Q: What surface of this Acinetobacter lipoprotein does the antibody Fv cover?

Target: MKKLIFAGLCLSLSTLACAGAKESLVGKRLVLDLPDTECAGLSFAKNGKDAAMYAEMGQCQDPLPLRVKWLDDKTFILIEKVRTNNISPPRSYLYKVQSVNQHYVKLTQIWTGWGDSKDDTLGYYFK

Starting binder: VH: QVQLQESGPGLVKPSETLSLTCAVSGYSIGSHYPSGWIRQPPGKGLEWIGSIIQRPFSSYNPSLKSRVTISVDTSKNQFSLKLSSVTAADTAVYYCAGGDMLDKESFNWGQGTLVTVSS VL: QSVLTQPPSVSAAPGQKVTISCSGSSSNIGSKSVSWYQQLPGTAPKRLIYDNNKRPSGIPDRFSGSKSGTSATLGITGLQTGDEADYYCGTGDSLYYAVFGGGTKLEIK

A: The heavy chain covers a largely hydrophobic strand surface, including target Leu32, Met53, Tyr93 and Leu122. The light chain meets acidic loops around Asp36 and Glu56. Numbering is sequential along each chain. All structures and outcomes here are computed predictions, not measurements.

Q: What does heavy P56H/L102R do?

A: Predicted binding is greatly improved. In CDR-H2, His56 keeps proline's packing on target Met53 and Tyr93 and adds a hydrogen bond to Tyr95, which proline's side chain cannot make. In CDR-H3, Arg102 rests against target Pro35, as leucine does. Neither edit can be credited alone, and both enter the parent sequence.

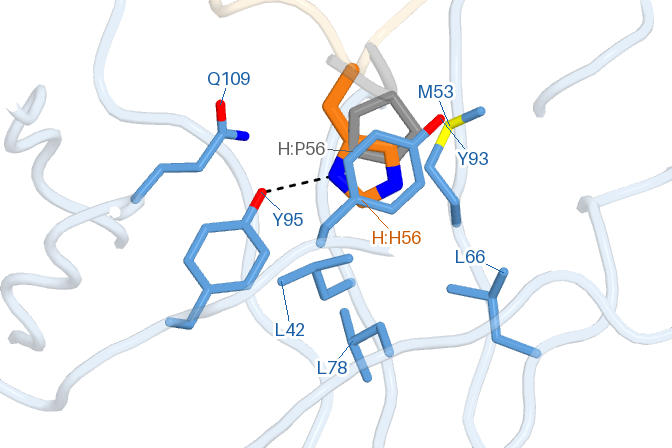
Heavy P56H near target Met53, Tyr93 and Tyr95, with the old side chain gray, the new one orange and target residues blue. Dashes in these pictures mark polar contacts in a single prediction; the text counts only contacts that most of the models share.

Q: And light S94T, in CDR-L3?

A: It is predicted to be neutral. Threonine retains serine's hydrogen bond to target Asp36 and adds packing and a backbone bond, without evident benefit. Ser94 stays.

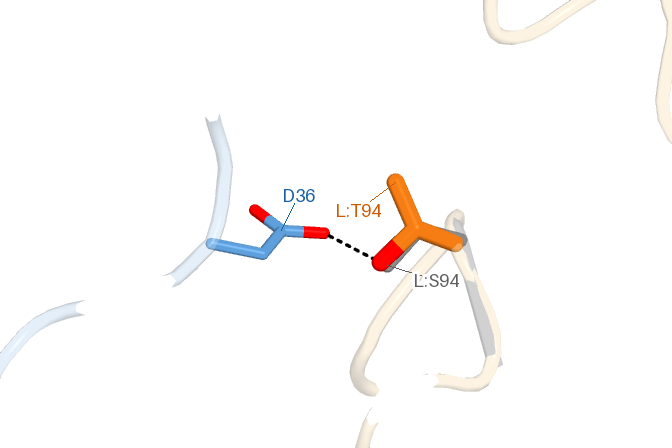
Light S94T beside target Asp36.

Q: What about its neighbors, with light Y96H/Y97R?

A: Predicted binding is sharply reduced. His96 keeps target Glu56 but loses the tyrosine's contacts with Thr37 and Ala40. Arg97 keeps Met57 but leaves Asp36 and Glu56. Lost packing is a plausible cause, though the edits cannot be separated.

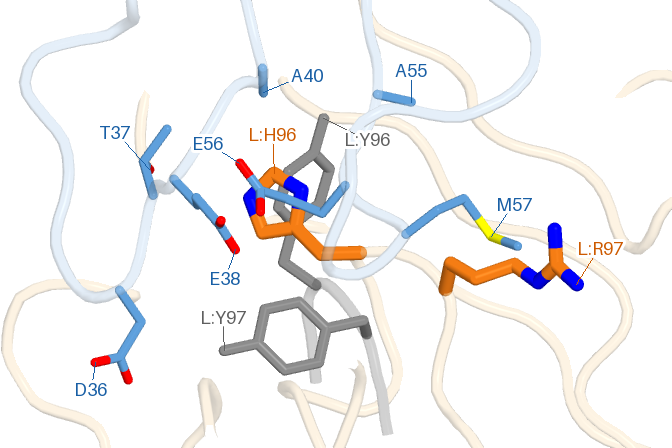
Light Y96H/Y97R near target Thr37, Ala40, Glu56 and Met57.

Q: How does light Y97G fare?

A: It is predicted to be strongly deleterious. The tyrosine lies against target Asp36, Glu56 and Met57, whereas glycine only grazes Met57. Light Ser94 and Tyr96 also lose contacts, suggesting that a substantial side chain here supports the loop.

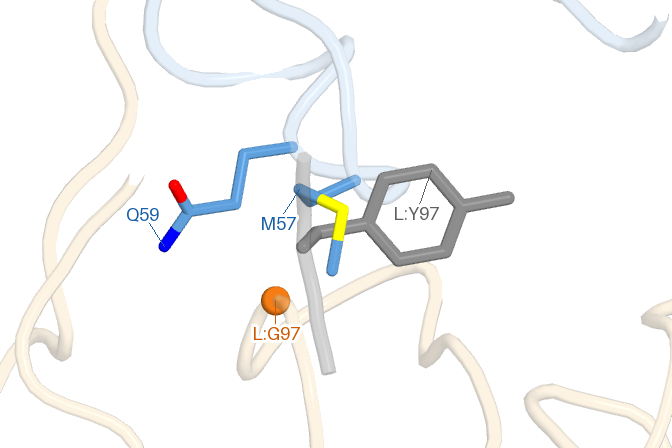
Light Y97G near target Met57 and Gln59, with the old binder laid onto the new pose.

Q: What happens with heavy S58A?

A: Predicted binding is improved, and the parent sequence takes Ala58. Both residues bond to target Gln59 through their backbone, so the CDR-H2 hydroxyl seems dispensable, but the contacts do not explain the gain.

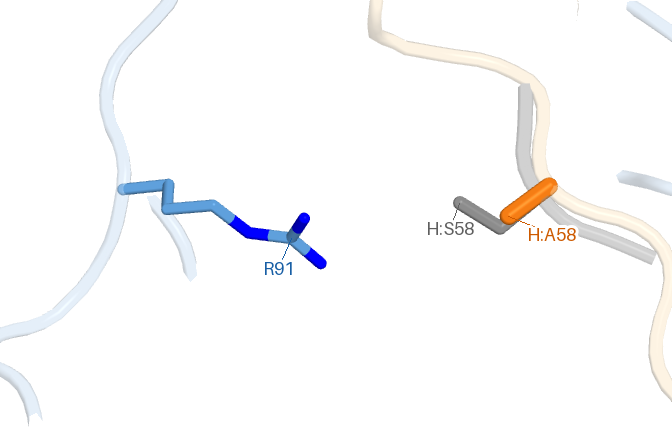
Heavy S58A near target Arg91.

Q: And light G92R?

A: The prediction is strongly deleterious. This CDR-L3 glycine has no steady contact, while arginine forms salt bridges with target Glu38 and Glu56. However, light Ser94 loses Asp36, light Tyr97 loses Glu56, and heavy Ala58 loses Gln59. The added bulk may disturb the fit despite the matching charge.

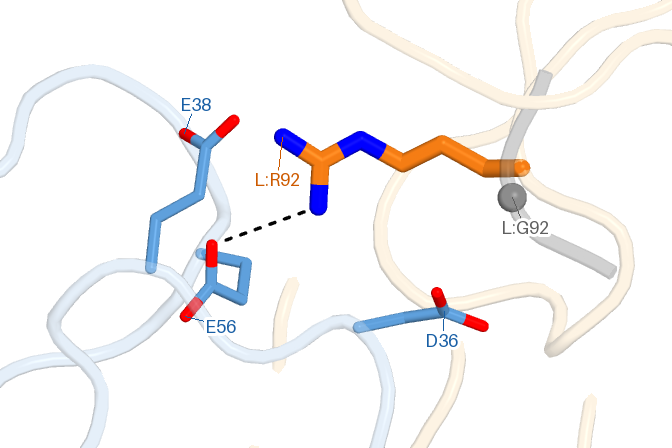
Light G92R among target Asp36, Glu38 and Glu56.

Q: What about heavy S31R with light Y97S?

A: Predicted binding is much reduced. In CDR-H1, Arg31 keeps a backbone bond to target Asp120 but gives up serine's side-chain bond and its packing on Leu122. Light Ser97 reaches Glu56 but no longer Met57. Either loss could matter.

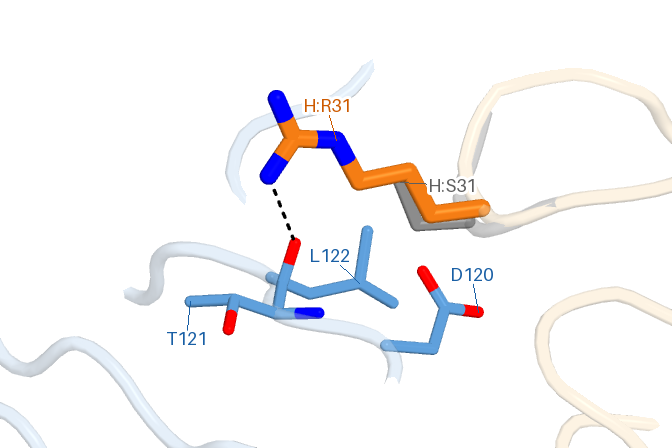
Heavy S31R near target Asp120, Thr121 and Leu122.

Q: How does heavy S31A/R55I compare?

A: This mutant is predicted to be strongly deleterious. Ala31 touches target Asp120 without either of serine's hydrogen bonds. In CDR-H2, Ile55 still meets Trp111 but cannot replace arginine's bond to Gln109. Removing both polar groups may be the cost.

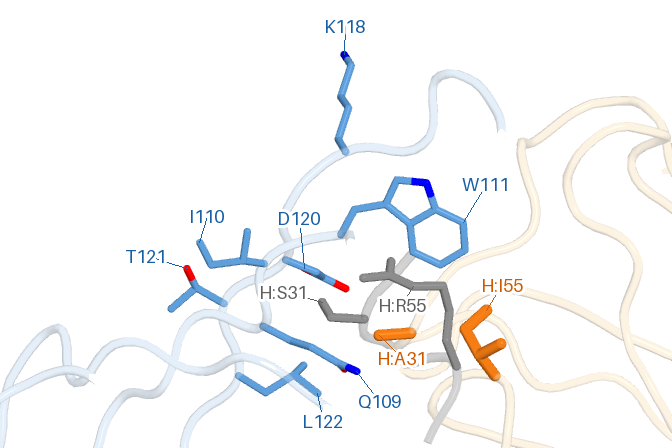
Heavy S31A/R55I near target Gln109, Trp111 and Asp120.

Q: What does heavy P34V/H56T do?

A: It is predicted to be beneficial, and both edits join the parent sequence. Thr56 gives up histidine's packing on target Met53 and Tyr95, but keeps Tyr93 and hydrogen-bonds to both Tyr95 and Gln109. A compact polar residue may suit this spot. Position 34 has no steady contact either way, yet valine could reshape CDR-H1: heavy His32 now meets target Leu34, and heavy Ser31 shifts its bonding from Asp120 to the Thr121 backbone.

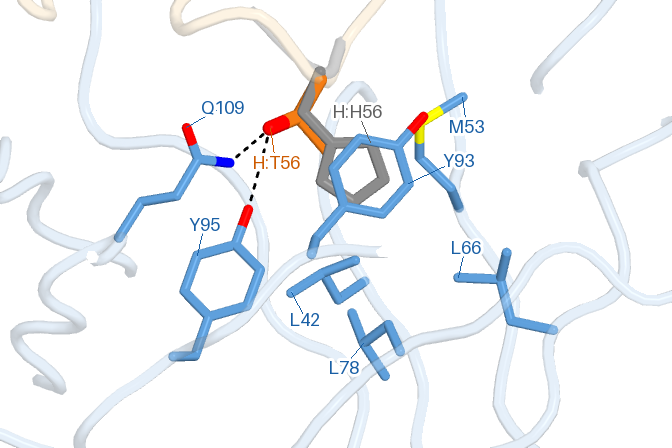
Heavy H56T near target Tyr93, Tyr95 and Gln109.

Q: What about light Y97R by itself?

A: Predicted binding is essentially unchanged. Here arginine preserves the tyrosine's packing on target Glu56 and Met57, adding a salt bridge to Glu38 and bonds to the target backbone. Lost contacts at heavy Ala58 and Arg102 may offset these. A ring seems unnecessary, but Tyr97 stays.

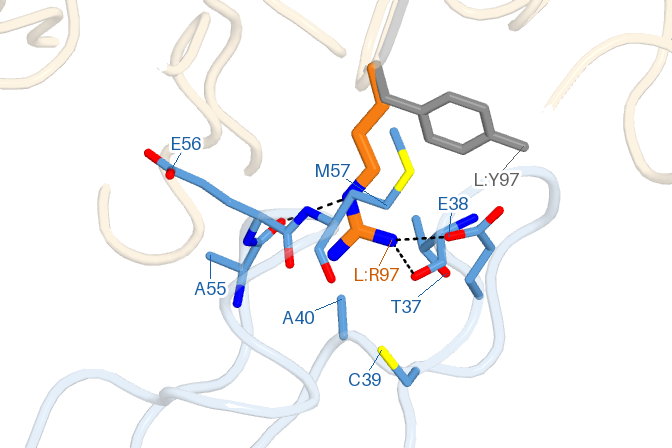
Light Y97R near target Glu38, Glu56 and Met57.

Q: And light D93S?

A: The edit is predicted to be neutral and is not kept. This CDR-L3 aspartate only brushes target Asp36, and serine makes no steady contact. Removing a negative charge near the acidic loop brings no apparent gain.

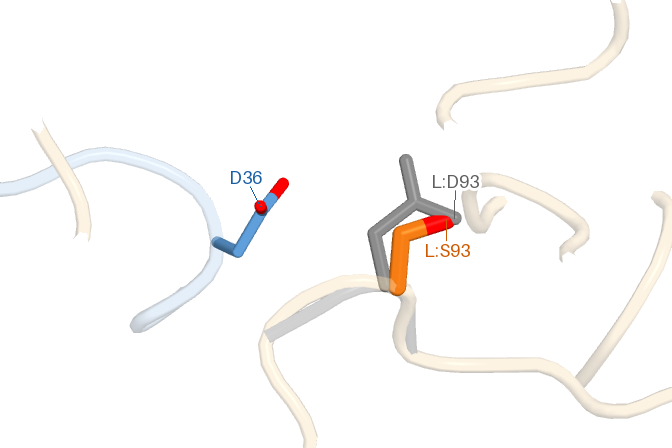
Light D93S near target Asp36.

Q: What comes of heavy G30I with light A98L?

A: Predicted binding stays about level, so neither is adopted. Heavy Ile30 skims target Lys118 and Asp120, adding little to glycine's faint contact. Light Leu98 loses alanine's marginal touch on Met57. Both seem too peripheral to use their extra hydrophobic surface.

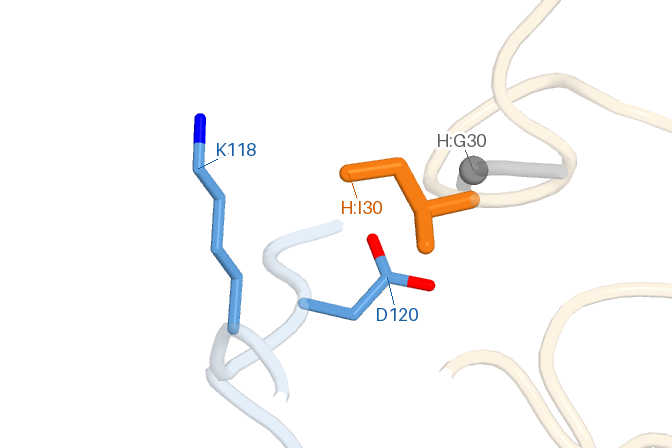
Heavy G30I near target Lys118 and Asp120.

Q: How about heavy R55Y with light Y97K?

A: The pair is predicted to be deleterious. Heavy Tyr55 lies against target Gln109 and Trp111 but lacks arginine's hydrogen bond. Light Lys97 retains its predecessor's packing and gains salt bridges to Glu38 and Glu56. Since arginine is tolerated at 97, position 55 is the likelier cause, though unproven.

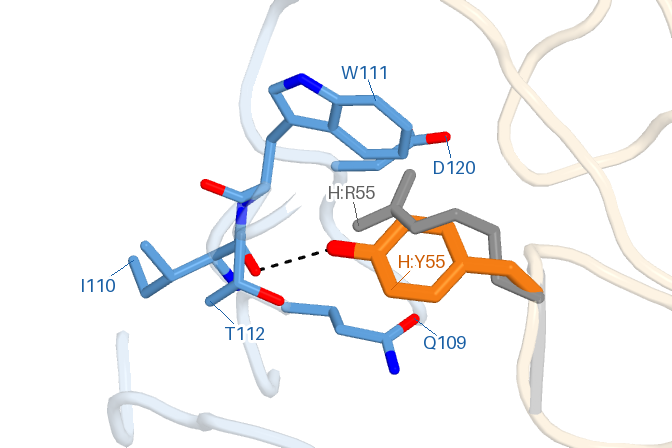
Heavy R55Y near target Gln109 and Trp111.

Q: And light Y96R/Y97H?

A: Predicted binding is reduced. Arg96 trades packing on target Thr37, Ala40 and Glu56 for hydrogen bonds and a salt bridge, while His97 still covers Glu56 and Met57. Heavy Arg102 also loses its salt bridge to Asp33. The new polar contacts may not repay the loss of Tyr96's broad ring.

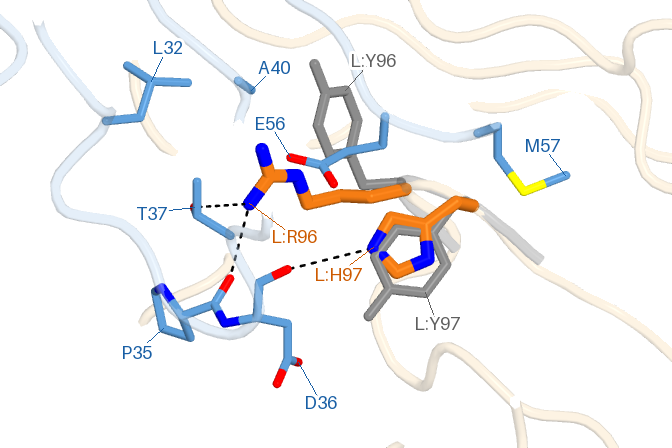
Light Y96R/Y97H near target Thr37, Ala40, Glu56 and Met57.

Q: What does heavy S31V do?

A: It is predicted to be deleterious. Valine packs against target Asp120 and Leu122 as serine does, but loses the bond to the Thr121 backbone. This lone edit suggests that a small hydroxyl suits the position, consistent with the arginine and alanine mutants.

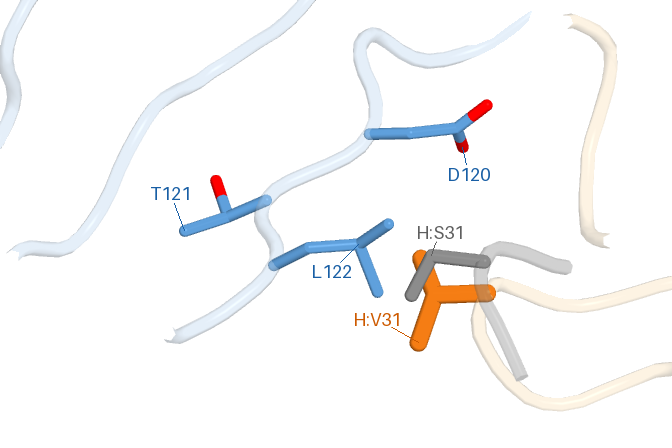
Heavy S31V beside target Asp120, Thr121 and Leu122.

Q: What about heavy I53L/R55P?

A: Predicted binding is greatly reduced. Leu53 keeps isoleucine's contact with target Leu34. Pro55 abandons Gln109 and Trp111, only grazing Arg91 and Tyr93. Losing arginine's reach, with proline constraining CDR-H2, is a plausible explanation, although neither edit is isolated.

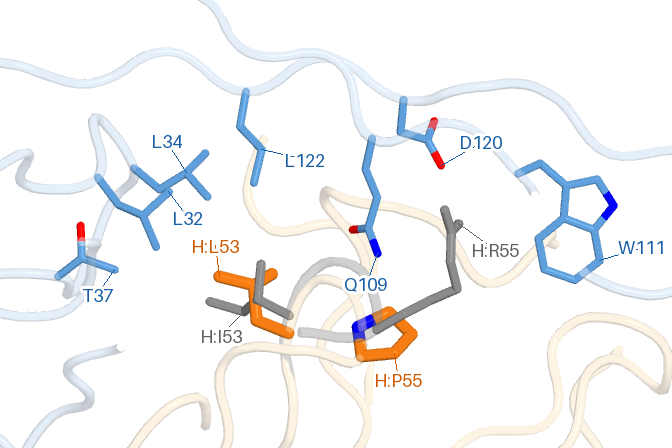
Heavy I53L/R55P near target Leu34, Gln109 and Trp111.

Q: Which design comes out best?

A: The parent sequence carrying heavy P34V/H56T/S58A/L102R, with Thr56 replacing the original proline by way of histidine, and an unchanged light chain. Its modeled interface is confident, and predicted binding is greatly improved over the start.

Final binder: VH: QVQLQESGPGLVKPSETLSLTCAVSGYSIGSHYVSGWIRQPPGKGLEWIGSIIQRTFASYNPSLKSRVTISVDTSKNQFSLKLSSVTAADTAVYYCAGGDMRDKESFNWGQGTLVTVSS VL: QSVLTQPPSVSAAPGQKVTISCSGSSSNIGSKSVSWYQQLPGTAPKRLIYDNNKRPSGIPDRFSGSKSGTSATLGITGLQTGDEADYYCGTGDSLYYAVFGGGTKLEIK

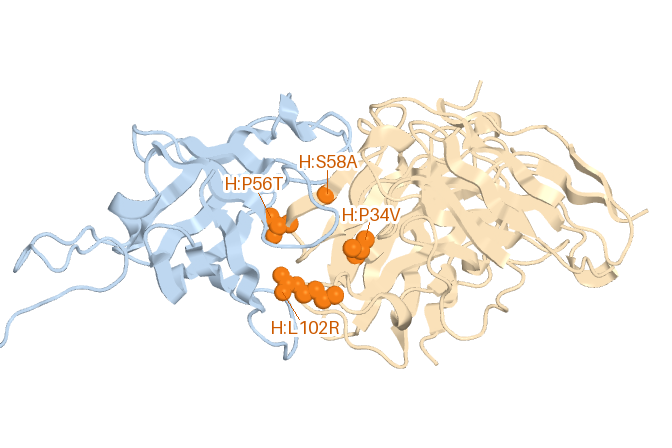
The final complex, with the target pale blue, the binder pale orange and side chains that differ from the start as orange spheres.

Q: What does this target want from a binder?

A: The predictions favor hydrophobic packing edged by well-placed hydrogen bonds. Heavy Phe57, never varied, covers target Leu32, Leu42, Met53 and Tyr124. Around it they favor a small hydroxyl at heavy 31, a polar residue at heavy 56 bonding to Tyr95, and alanine over serine at heavy 58. Heavy Arg55, reaching Gln109 and Trp111, looks worth keeping, although it only changes alongside other edits. Heavy Arg102 and Lys104 complement target Asp33 and Asp36.

On the light chain, they favor Tyr96 and a large residue at 97, tyrosine or arginine, spanning Glu56 and Met57. They disfavor shrinking 97, crowding light Gly92, and trading established packing for positive charge simply because the target's loops are acidic.